# Fitting a nanobody to a halobacterial DUF5615 protein

The target is a DUF5615 domain-containing protein from Halobacteria, and the sequence used here may be just one domain of it. Its binding site spans helices, strands and loops, mixing charged side chains with exposed hydrophobic ones.

Target sequence: MITFCTDEHVPSVFITTLRSNDYDVVRATDVFGEGTDDAQLLEYCGEHDRILLTHDKKDFSGTIGETVAHAGIVIYTDPVFLRRDPETAVRTLDRIFDHYPQKELANKRIWLDQWRT

Starting binder, a 118-residue nanobody: QVQLVESGGGLVQPGGSLRLSCAASGFSLSNYNVNWYRQVPGQGLEWVTSINDDGYTAYADSVKGRFTVSRDNPKSTVSLQMNSLKPEDTGVYYCMALDTDDPQEYHWGQGTQVTVSS

Predicted structure:
């Protein structure tokens, strides 16, 4: 079972769809409330062996993602995709994990967009 | 005023080419991810391609090898070069720009019509 943590911006319909498809998802807002610091969130995910699912923030695509040890980051550029077509978005994630065991994502960043069809 | 405007659409024969432009005014695209969509008759909105703020690209399978997206941040534009056009590429093409720091700050263009017909 793949384990995720999501930032506060991931659409609720996508989180529900993930959970219905055997993904274990914890929301950042359930742990920290609103306004969580990006480095703190990524550190929490690493400590709990959860992949961070987030939109393309500069900090996660740049310095924080390069310097803070973590369990993997999956980054998307298109929240409309997740909201309007959540089942296809889950199938896109399935393709990623068909190629990579979750533990191989440690300290890596994966762009969801490059796995879309 | 902040605007995102597509241009470059038109009527073209199968096998032809068009170059679409997505131009920002009132803001800079340098910190934005840009996605192209098309409204295909009878199919709703279809994703075409993405280009992130660092220039990484992704393409729908239906357009790979035929379409090329690029960005010119100093000019606040993203371009979509469409080659080997087919009738199924007919539709209204929209660009969407998403701020990399705020996923609720995104802009849609008005669309530009592309028609591929003999």
């Amino acid at each position: 079972m793949i384990t995720f943590c999501t930032d506060e911006h991931v659409p609720s319909v996508f989180i529900t769809t993930l959970r219905s498809n055997d993904y274990d998802v914890v929301r950042a807002t359930d742990v920290f409330g609103e306004g969580t610091d990006d480095a703190q969130l990524l550190e929490y995910c690493g400590e709990h062996d959860r992949i961070l699912l987030t939109h393309d923030k500069k900090d996660f695509s740049g310095t924080i993602g390069e310097t803070v040890a973590h369990a993997g980051i999956v980054i998307y550029t298109d929240p409309v995709f997740l909201r309007r077509d959540p089942e296809t978005a889950v199938r896109t994630l399935d393709r990623i994990f068909d190629h990579y065991p979750q533990k191989e994502l440690a300290n890596k960043r994966i762009w969801l967009d490059q796995w879309r069809t | 005023q902040v605007q995102l405007v597509e241009s470059g659409g038109g009527l073209v024969q199968p096998g032809g080419s068009l170059r679409l432009s997505c131009a920002a005014s009132g803001f800079s695209l340098s910190n934005y991810n840009v996605n192209w969509y098309r409204q295909v008759p009878g199919q709703g909105l279809e994703w075409v391609t993405s280009i992130n703020d660092d220039g990484y690209t992704a393409y729908a399978d239906s357009v790979k090898g035929r379409f090329t997206v690029s960005r010119d941040n100093p000019k606040s534009t993203v371009s979509l070069q469409m080659n080997s056009l087919k009738p199924e590429d007919t539709g209204v093409y929209y660009c969407m720009a998403l701020d990399t720091d705020d996923p609720q700050e995104y802009h849609w263009g008005q669309g530009t019509q592309v028609t591929v017909s003999s």

Residues are numbered sequentially along each chain, not by an antibody scheme, and CDR1, CDR2 and CDR3 are the nanobody's binding loops. Each round makes one or two replacements in the running best and is judged against it. All structures and binding outcomes are computer predictions, not measurements.

## CDR1, CDR2 and the edges of the interface

Round 1: what does N33->K + Y56->S do in CDR1 and CDR2?

Prediction: The variant scores far below the starting design and has no reliable pose. Binder N33 originally hydrogen-bonds to target D56 and rests against target T77, while binder Y56 lies against target W111. Lysine may be too long, or serine too small to replace a ring.

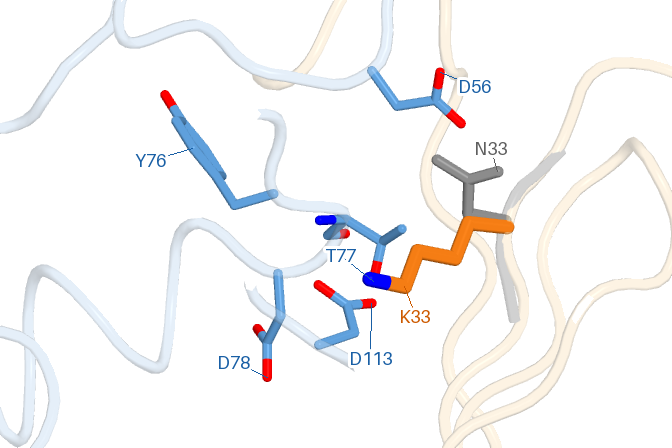
N33->K laid onto the earlier pose, with the old side chain gray, the new one orange, and target residues including D56 and T77 blue. The close-ups each come from a single predicted structure, whose polar contacts are dashed; a bond that most other predictions lack is treated as absent in the text.

Round 2: how does CDR2 take S50->R + N52->R?

Prediction: Modelled binding is far weaker. At the start, binder S50 hydrogen-bonds to target D113 and binder N52 sits against target W111. The variant cannot be placed with confidence, perhaps because two arginines need more room than these short side chains leave.

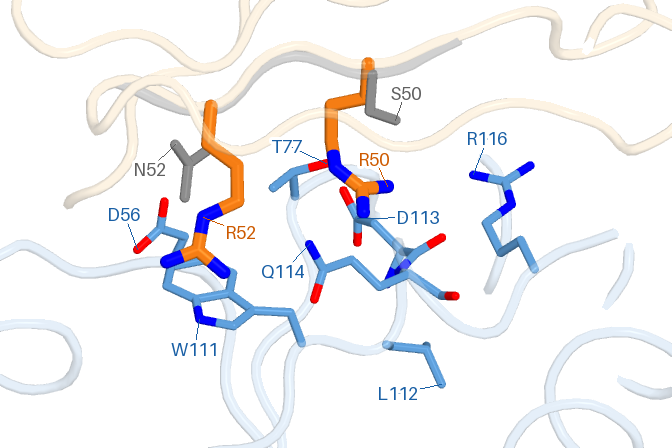
S50->R + N52->R overlaid on the earlier pose, near target D56, W111 and D113.

Round 3: what about N52->D + Y106->W, in CDR2 and CDR3?

Prediction: This pair is far inferior by the score, and its pose is uncertain. It puts a charge where neutral binder N52 meets target W111, and enlarges binder Y106, which only grazes target R83. The cost of partly burying a carboxylate is one possible cause.

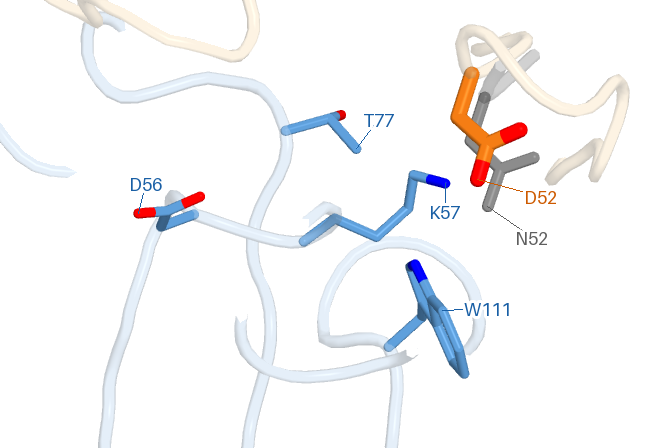
N52->D among target D56, K57, T77 and W111.

Round 4: how does N31->H + D101->E fare in CDR1 and CDR3?

Prediction: It scores below the running best. Binder N31 starts with a hydrogen bond to target K58, and binder D101 brushes target H55 and K58. Histidine may not reproduce that bond, though there is no dependable pose to check.

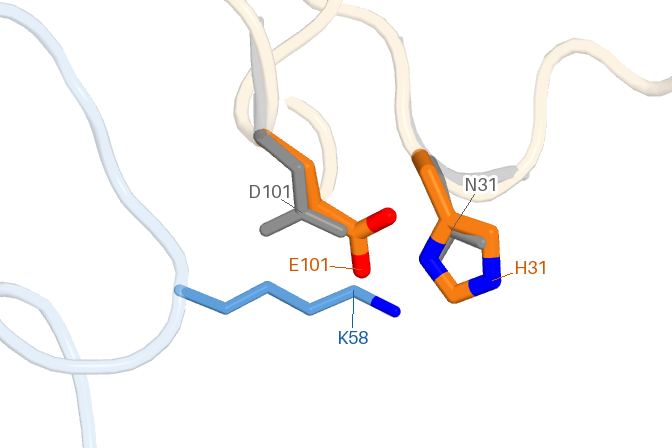
N31->H + D101->E superimposed on the earlier pose, with target K58.

Round 5: what follows from T57->R + T100->N, in CDR2 and CDR3?

Prediction: Expected binding is much weaker, with no trustworthy pose. Both binder threonines make only glancing contact, T57 with target Q114 and T100 with the target stretch from H55 to K58. Such light contacts do not explain so large a drop.

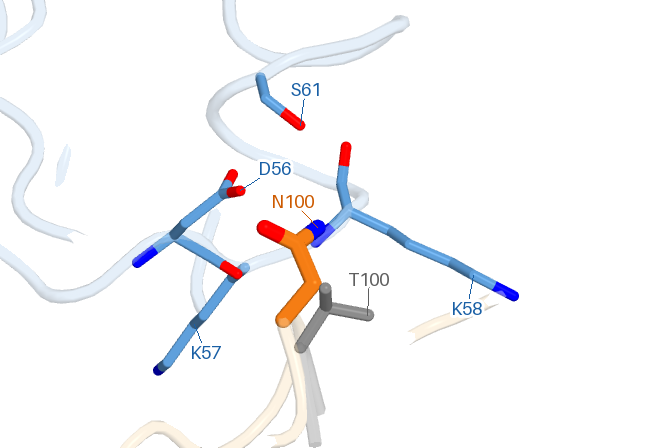
T100->N laid onto the earlier pose, beside target D56, K57 and K58.

Round 6: what does S50->R do alone?

Prediction: It scores far below the running best. Removing the serine that hydrogen-bonds to target D113 in favor of arginine is enough to leave the pose uncertain. Arginine beside aspartate suggests a salt bridge, but size probably matters more than charge at this CDR2 position.

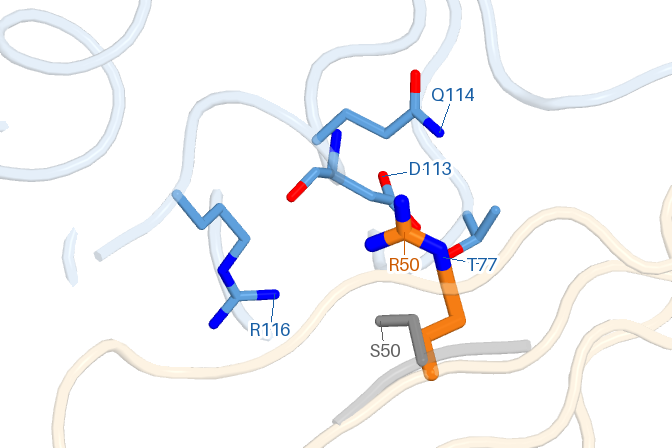
S50->R overlaid on the earlier pose, near target T77, D113 and R116.

## CDR3 and the flank of CDR2

Round 7: where does T57->I + P103->G land?

Prediction: It is inferior by the score and lacks a clear pose. Binder T57 only skims target Q114, whereas binder P103 in CDR3 nestles against target H9 and H55. Glycine removes proline's ring and rigidity, which may cost both contact and loop shape.

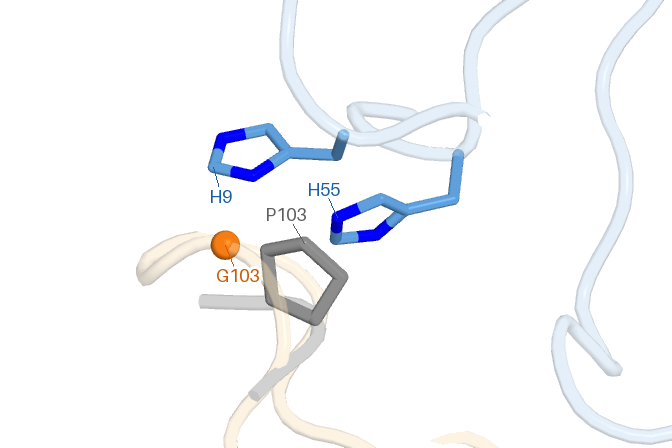
P103->G beside target H9 and H55.

Round 8: how does CDR3 respond to L98->M + Y106->G?

Prediction: The variant scores above the starting design and becomes the running best. Methionine keeps leucine's contact with target P79, while glycine gives up tyrosine's faint touch on target R83. Elsewhere, binder S50 now meets target W111. The interface may have settled differently, but neither replacement can be credited alone.

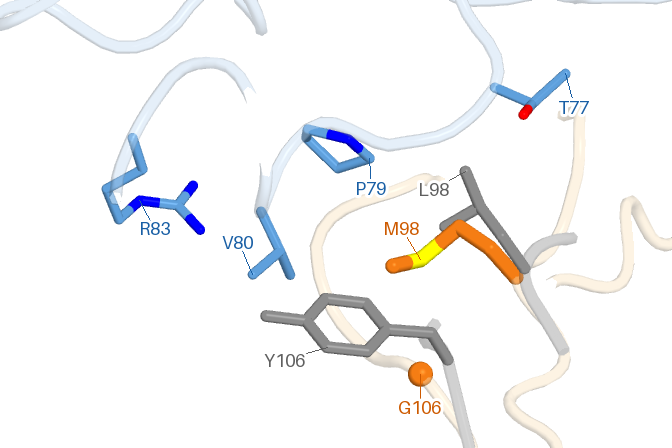
L98->M + Y106->G with target P79, V80 and R83.

Round 9: what comes of T57->V + P103->M?

Prediction: Computed binding is far weaker, and the binder's placement is unclear. In the running best, binder T57 makes a backbone hydrogen bond to target Q114, and binder P103 still lies against target H9 and H55. Flexible methionine may be a poor substitute for a compact ring.

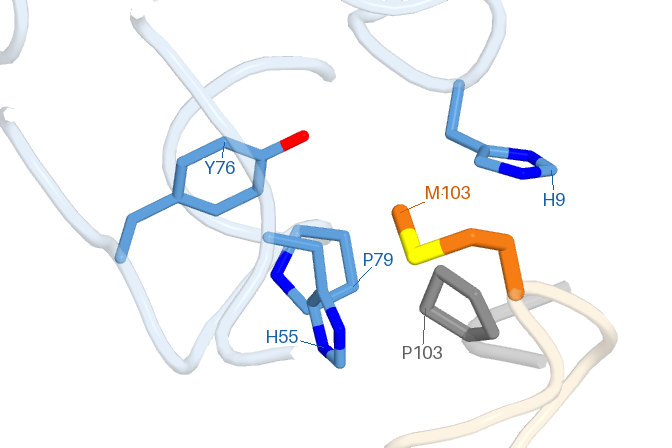
P103->M near target H9, H55, Y76 and P79.

Round 10: what is the effect of M98->Q in CDR3?

Prediction: It scores below the running best. Glutamine still touches target P79, and binder Y56 gains a hydrogen bond and packing with target Q114. However, binder N35 loses its hydrogen bond to target T77, and binder N33 and S50 lose packing against target D56 and W111 respectively. Proline's nonpolar ring probably prefers a hydrophobic neighbor to an amide.

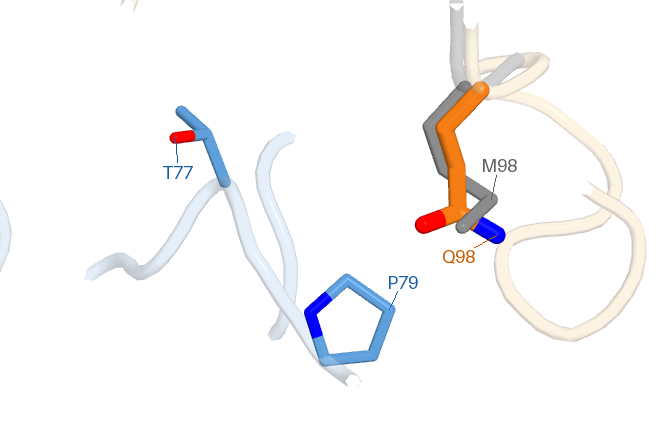
M98->Q next to target T77 and P79.

Round 11: how does T57->L + M96->H compare?

Prediction: It is far inferior by the score, with no settled pose. Beforehand, binder T57 has its backbone bond to target Q114, and binder M96 in CDR3 just reaches target D78. A rigid, polar histidine may fit badly there, although these contacts leave the cause open.

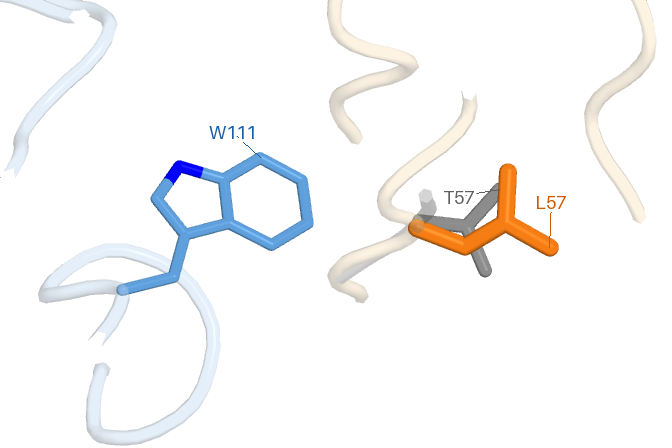
T57->L superimposed on the earlier pose, with target W111.

Round 12: what happens with T57->V + Y59->F in CDR2?

Prediction: It scores about level with the running best and is not carried forward. Valine keeps the bond to target Q114, as expected of a backbone interaction, and binder F59 loses only a marginal contact with target R116. Since valine is tolerated here, P103->M is the likelier culprit in round 9.

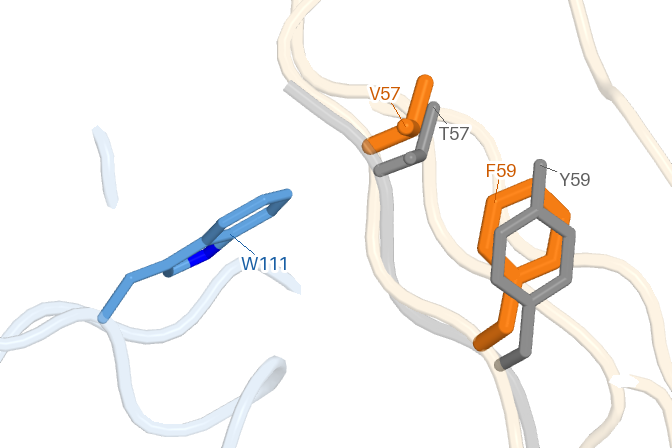
T57->V + Y59->F shown with target W111.

## Around target D56 and P79

Round 13: what does N33->H + T100->S bring to CDR1 and CDR3?

Prediction: Modelled binding is weaker. Binder H33 stays against target T77 but leaves target D56, and binder S100 lacks threonine's backbone hydrogen bond to target H55. Binder N52 also loses a hydrogen bond to target D56, whose close acidic neighbor is now binder D101 instead of D53. A new salt bridge from binder D54 to target K57 apparently does not compensate.

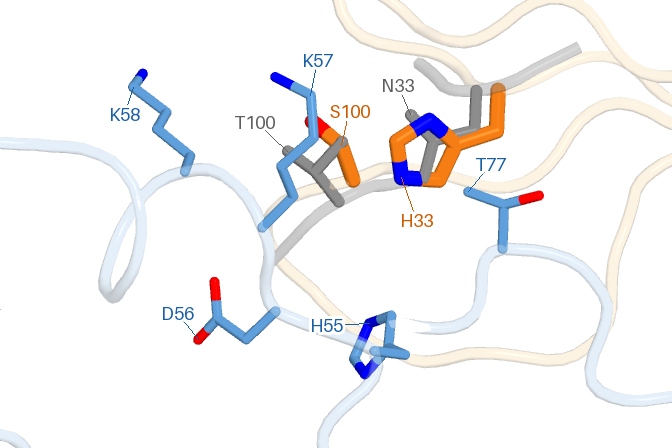
N33->H + T100->S among target H55, D56, K57 and T77.

Round 14: how does N52->G play out in CDR2?

Prediction: It scores far below the running best, and no convincing pose emerges. Binder N52 both hydrogen-bonds to target D56 and leans on target W111. Glycine has no side chain for either job and may also loosen the loop. This single replacement marks the asparagine as important.

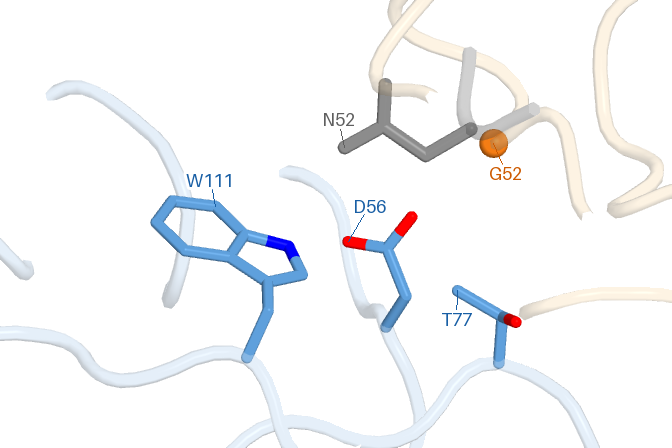
N52->G beside target D56, T77 and W111.

Round 15: what about N33->T + Y56->H?

Prediction: Expected binding is much weaker. Binder T33 hardly reaches target D56 and T77, though binder H56 stays against target W111 and adds a hydrogen bond to it. Packing shifts around binder W47 and S50, and two hydrogen bonds disappear: binder N35 to target T77, and binder S50 to target D113. Those losses plausibly outweigh the gains.

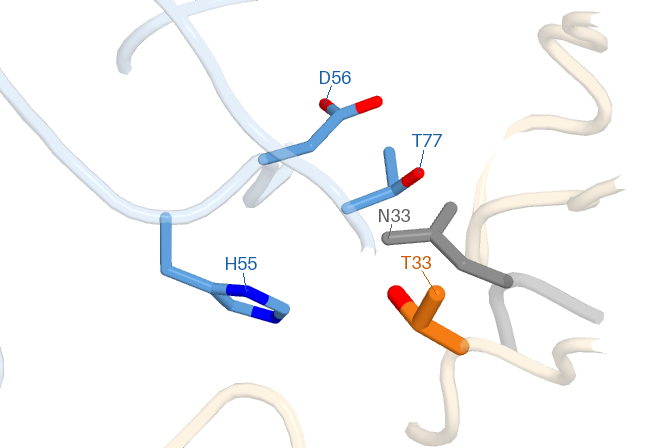
N33->T near target H55, D56 and T77.

Round 16: how does CDR1 take N33->D?

Prediction: It is superior by the score and becomes the running best. Aspartate has nearly the shape of asparagine and keeps the fit against target D56 and T77, while binder T100 gains contact with target D56. Yet like charges now sit close together, binder N52 loses its bond to target D56, and binder S50 loses packing against target W111 and D113. The contacts do not readily explain the gain.

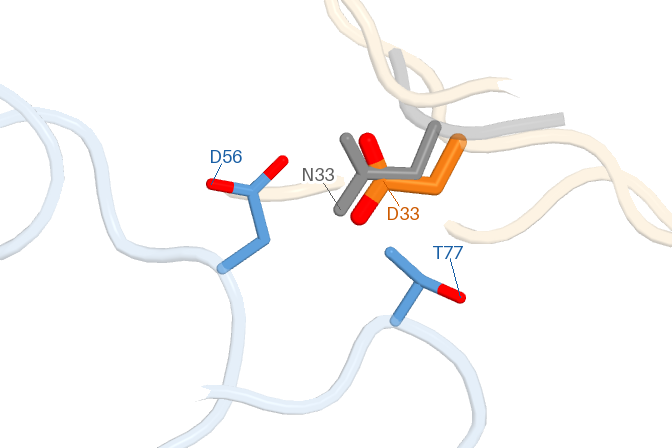
N33->D next to target D56 and T77.

Round 17: what does M98->V + G106->Y do in CDR3?

Prediction: Computed binding is stronger, making this the running best. Valine holds the contact with target P79, and the restored tyrosine lies against target V80, where glycine had no lasting contact. Covering more nonpolar surface is a plausible reason, though the two replacements are not tested separately.

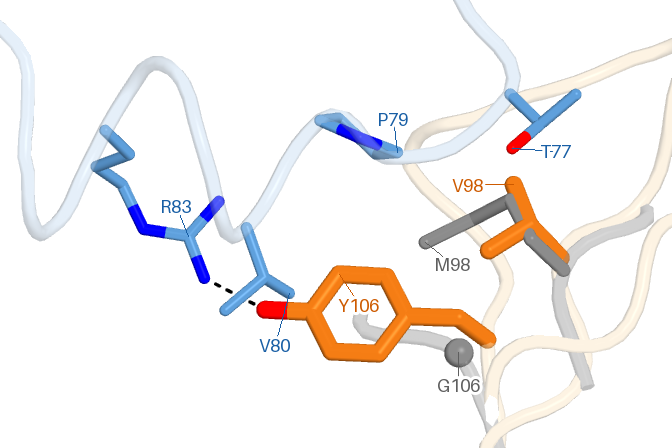
M98->V + G106->Y with target P79, V80 and R83.

Round 18: where does D33->K + V98->N land?

Prediction: It is far inferior by the score, with an unreliable pose. Binder D33 fits against target D56 and T77, and binder V98 against target P79. Lysine offers a complementary charge but much more length, and asparagine makes a hydrophobic contact polar. Either could hurt, echoing rounds 1 and 10.

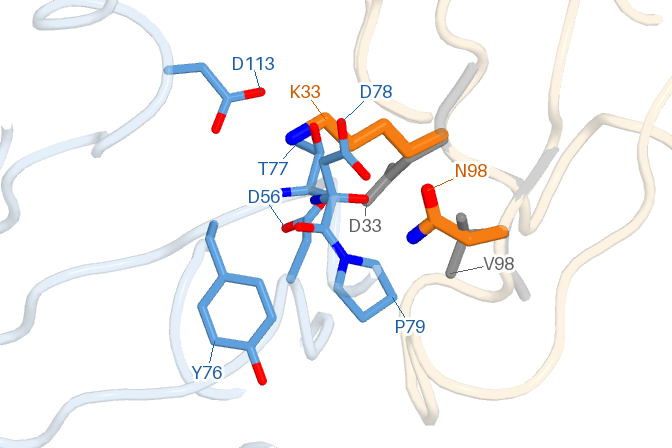
D33->K + V98->N laid onto the earlier pose, near target D56, T77 and P79.

Round 19: what follows from D33->A + P103->R?

Prediction: The pair scores below the running best. Alanine removes the like-charge pairing with target D56 but also that contact, keeping only target T77. Arginine merely grazes target H9, where proline lay against both target H9 and H55. Binder Q104 picks up target H55 and P79, but the hydrogen bonds from binder S50 to target D113 and binder T100 to target H55 are lost, which may tip the balance.

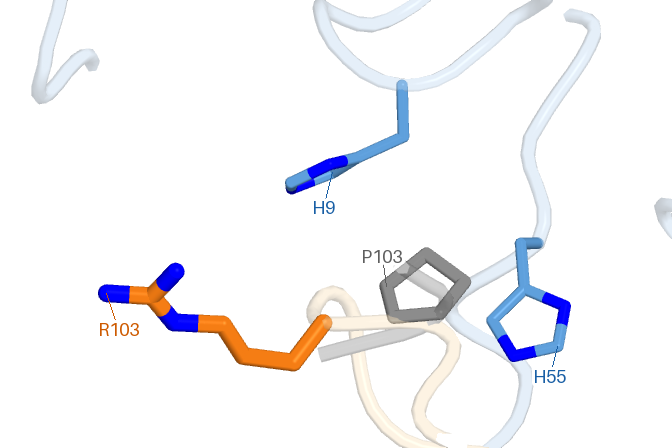
P103->R beside target H9 and H55.

## The whole interface

The best design overall comes from round 17. It scores far above the start and has a confidently predicted interface. Because binder position 106 returns to tyrosine, the net change is just N33->D + L98->V.

Final sequence: QVQLVESGGGLVQPGGSLRLSCAASGFSLSNYDVNWYRQVPGQGLEWVTSINDDGYTAYADSVKGRFTVSRDNPKSTVSLQMNSLKPEDTGVYYCMAVDTDDPQEYHWGQGTQVTVSS

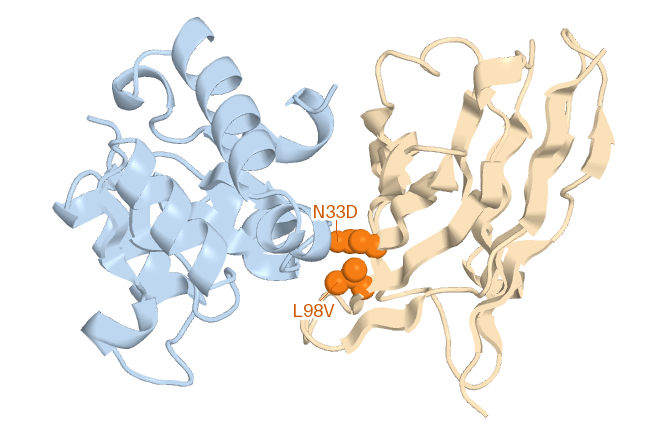
The final complex, with the target pale blue, the binder pale orange, and the side chains from N33->D + L98->V as orange spheres.

Around target D56, T77, W111 and D113, the predictions favor short polar side chains on the binder: aspartate at 33, serine at 50 and asparagine at 52, which hydrogen-bonds to target D56 again in the final model. Binder Y56 adds a ring against target W111, and binder D53 and D54 form salt bridges with target K58. Binder N35, Y37, W47, A58 and D61 extend the interface over target T77, D78 and the target's C-terminal stretch, though no round varies them.

In CDR3, the predictions favor hydrophobic cover for target P79 and V80, with valine at binder 98 on the former and binder M96 and Y106, joined by framework W108, on the latter. They also favor keeping binder P103 against target H9 and H55, along with the backbone bond from binder T100 to target H55. Binder position 57 bonds through its backbone and appears to accept valine as well as threonine.

The clearest things to avoid, each predicted to weaken binding alone, are arginine at binder 50, glycine at 52 and glutamine at 98. Paired replacements also argue, less firmly, against lysine at 33 and against giving up Y56 or P103. On this target, preserving side-chain shape looks a better guide to predicted binding than matching opposite charges.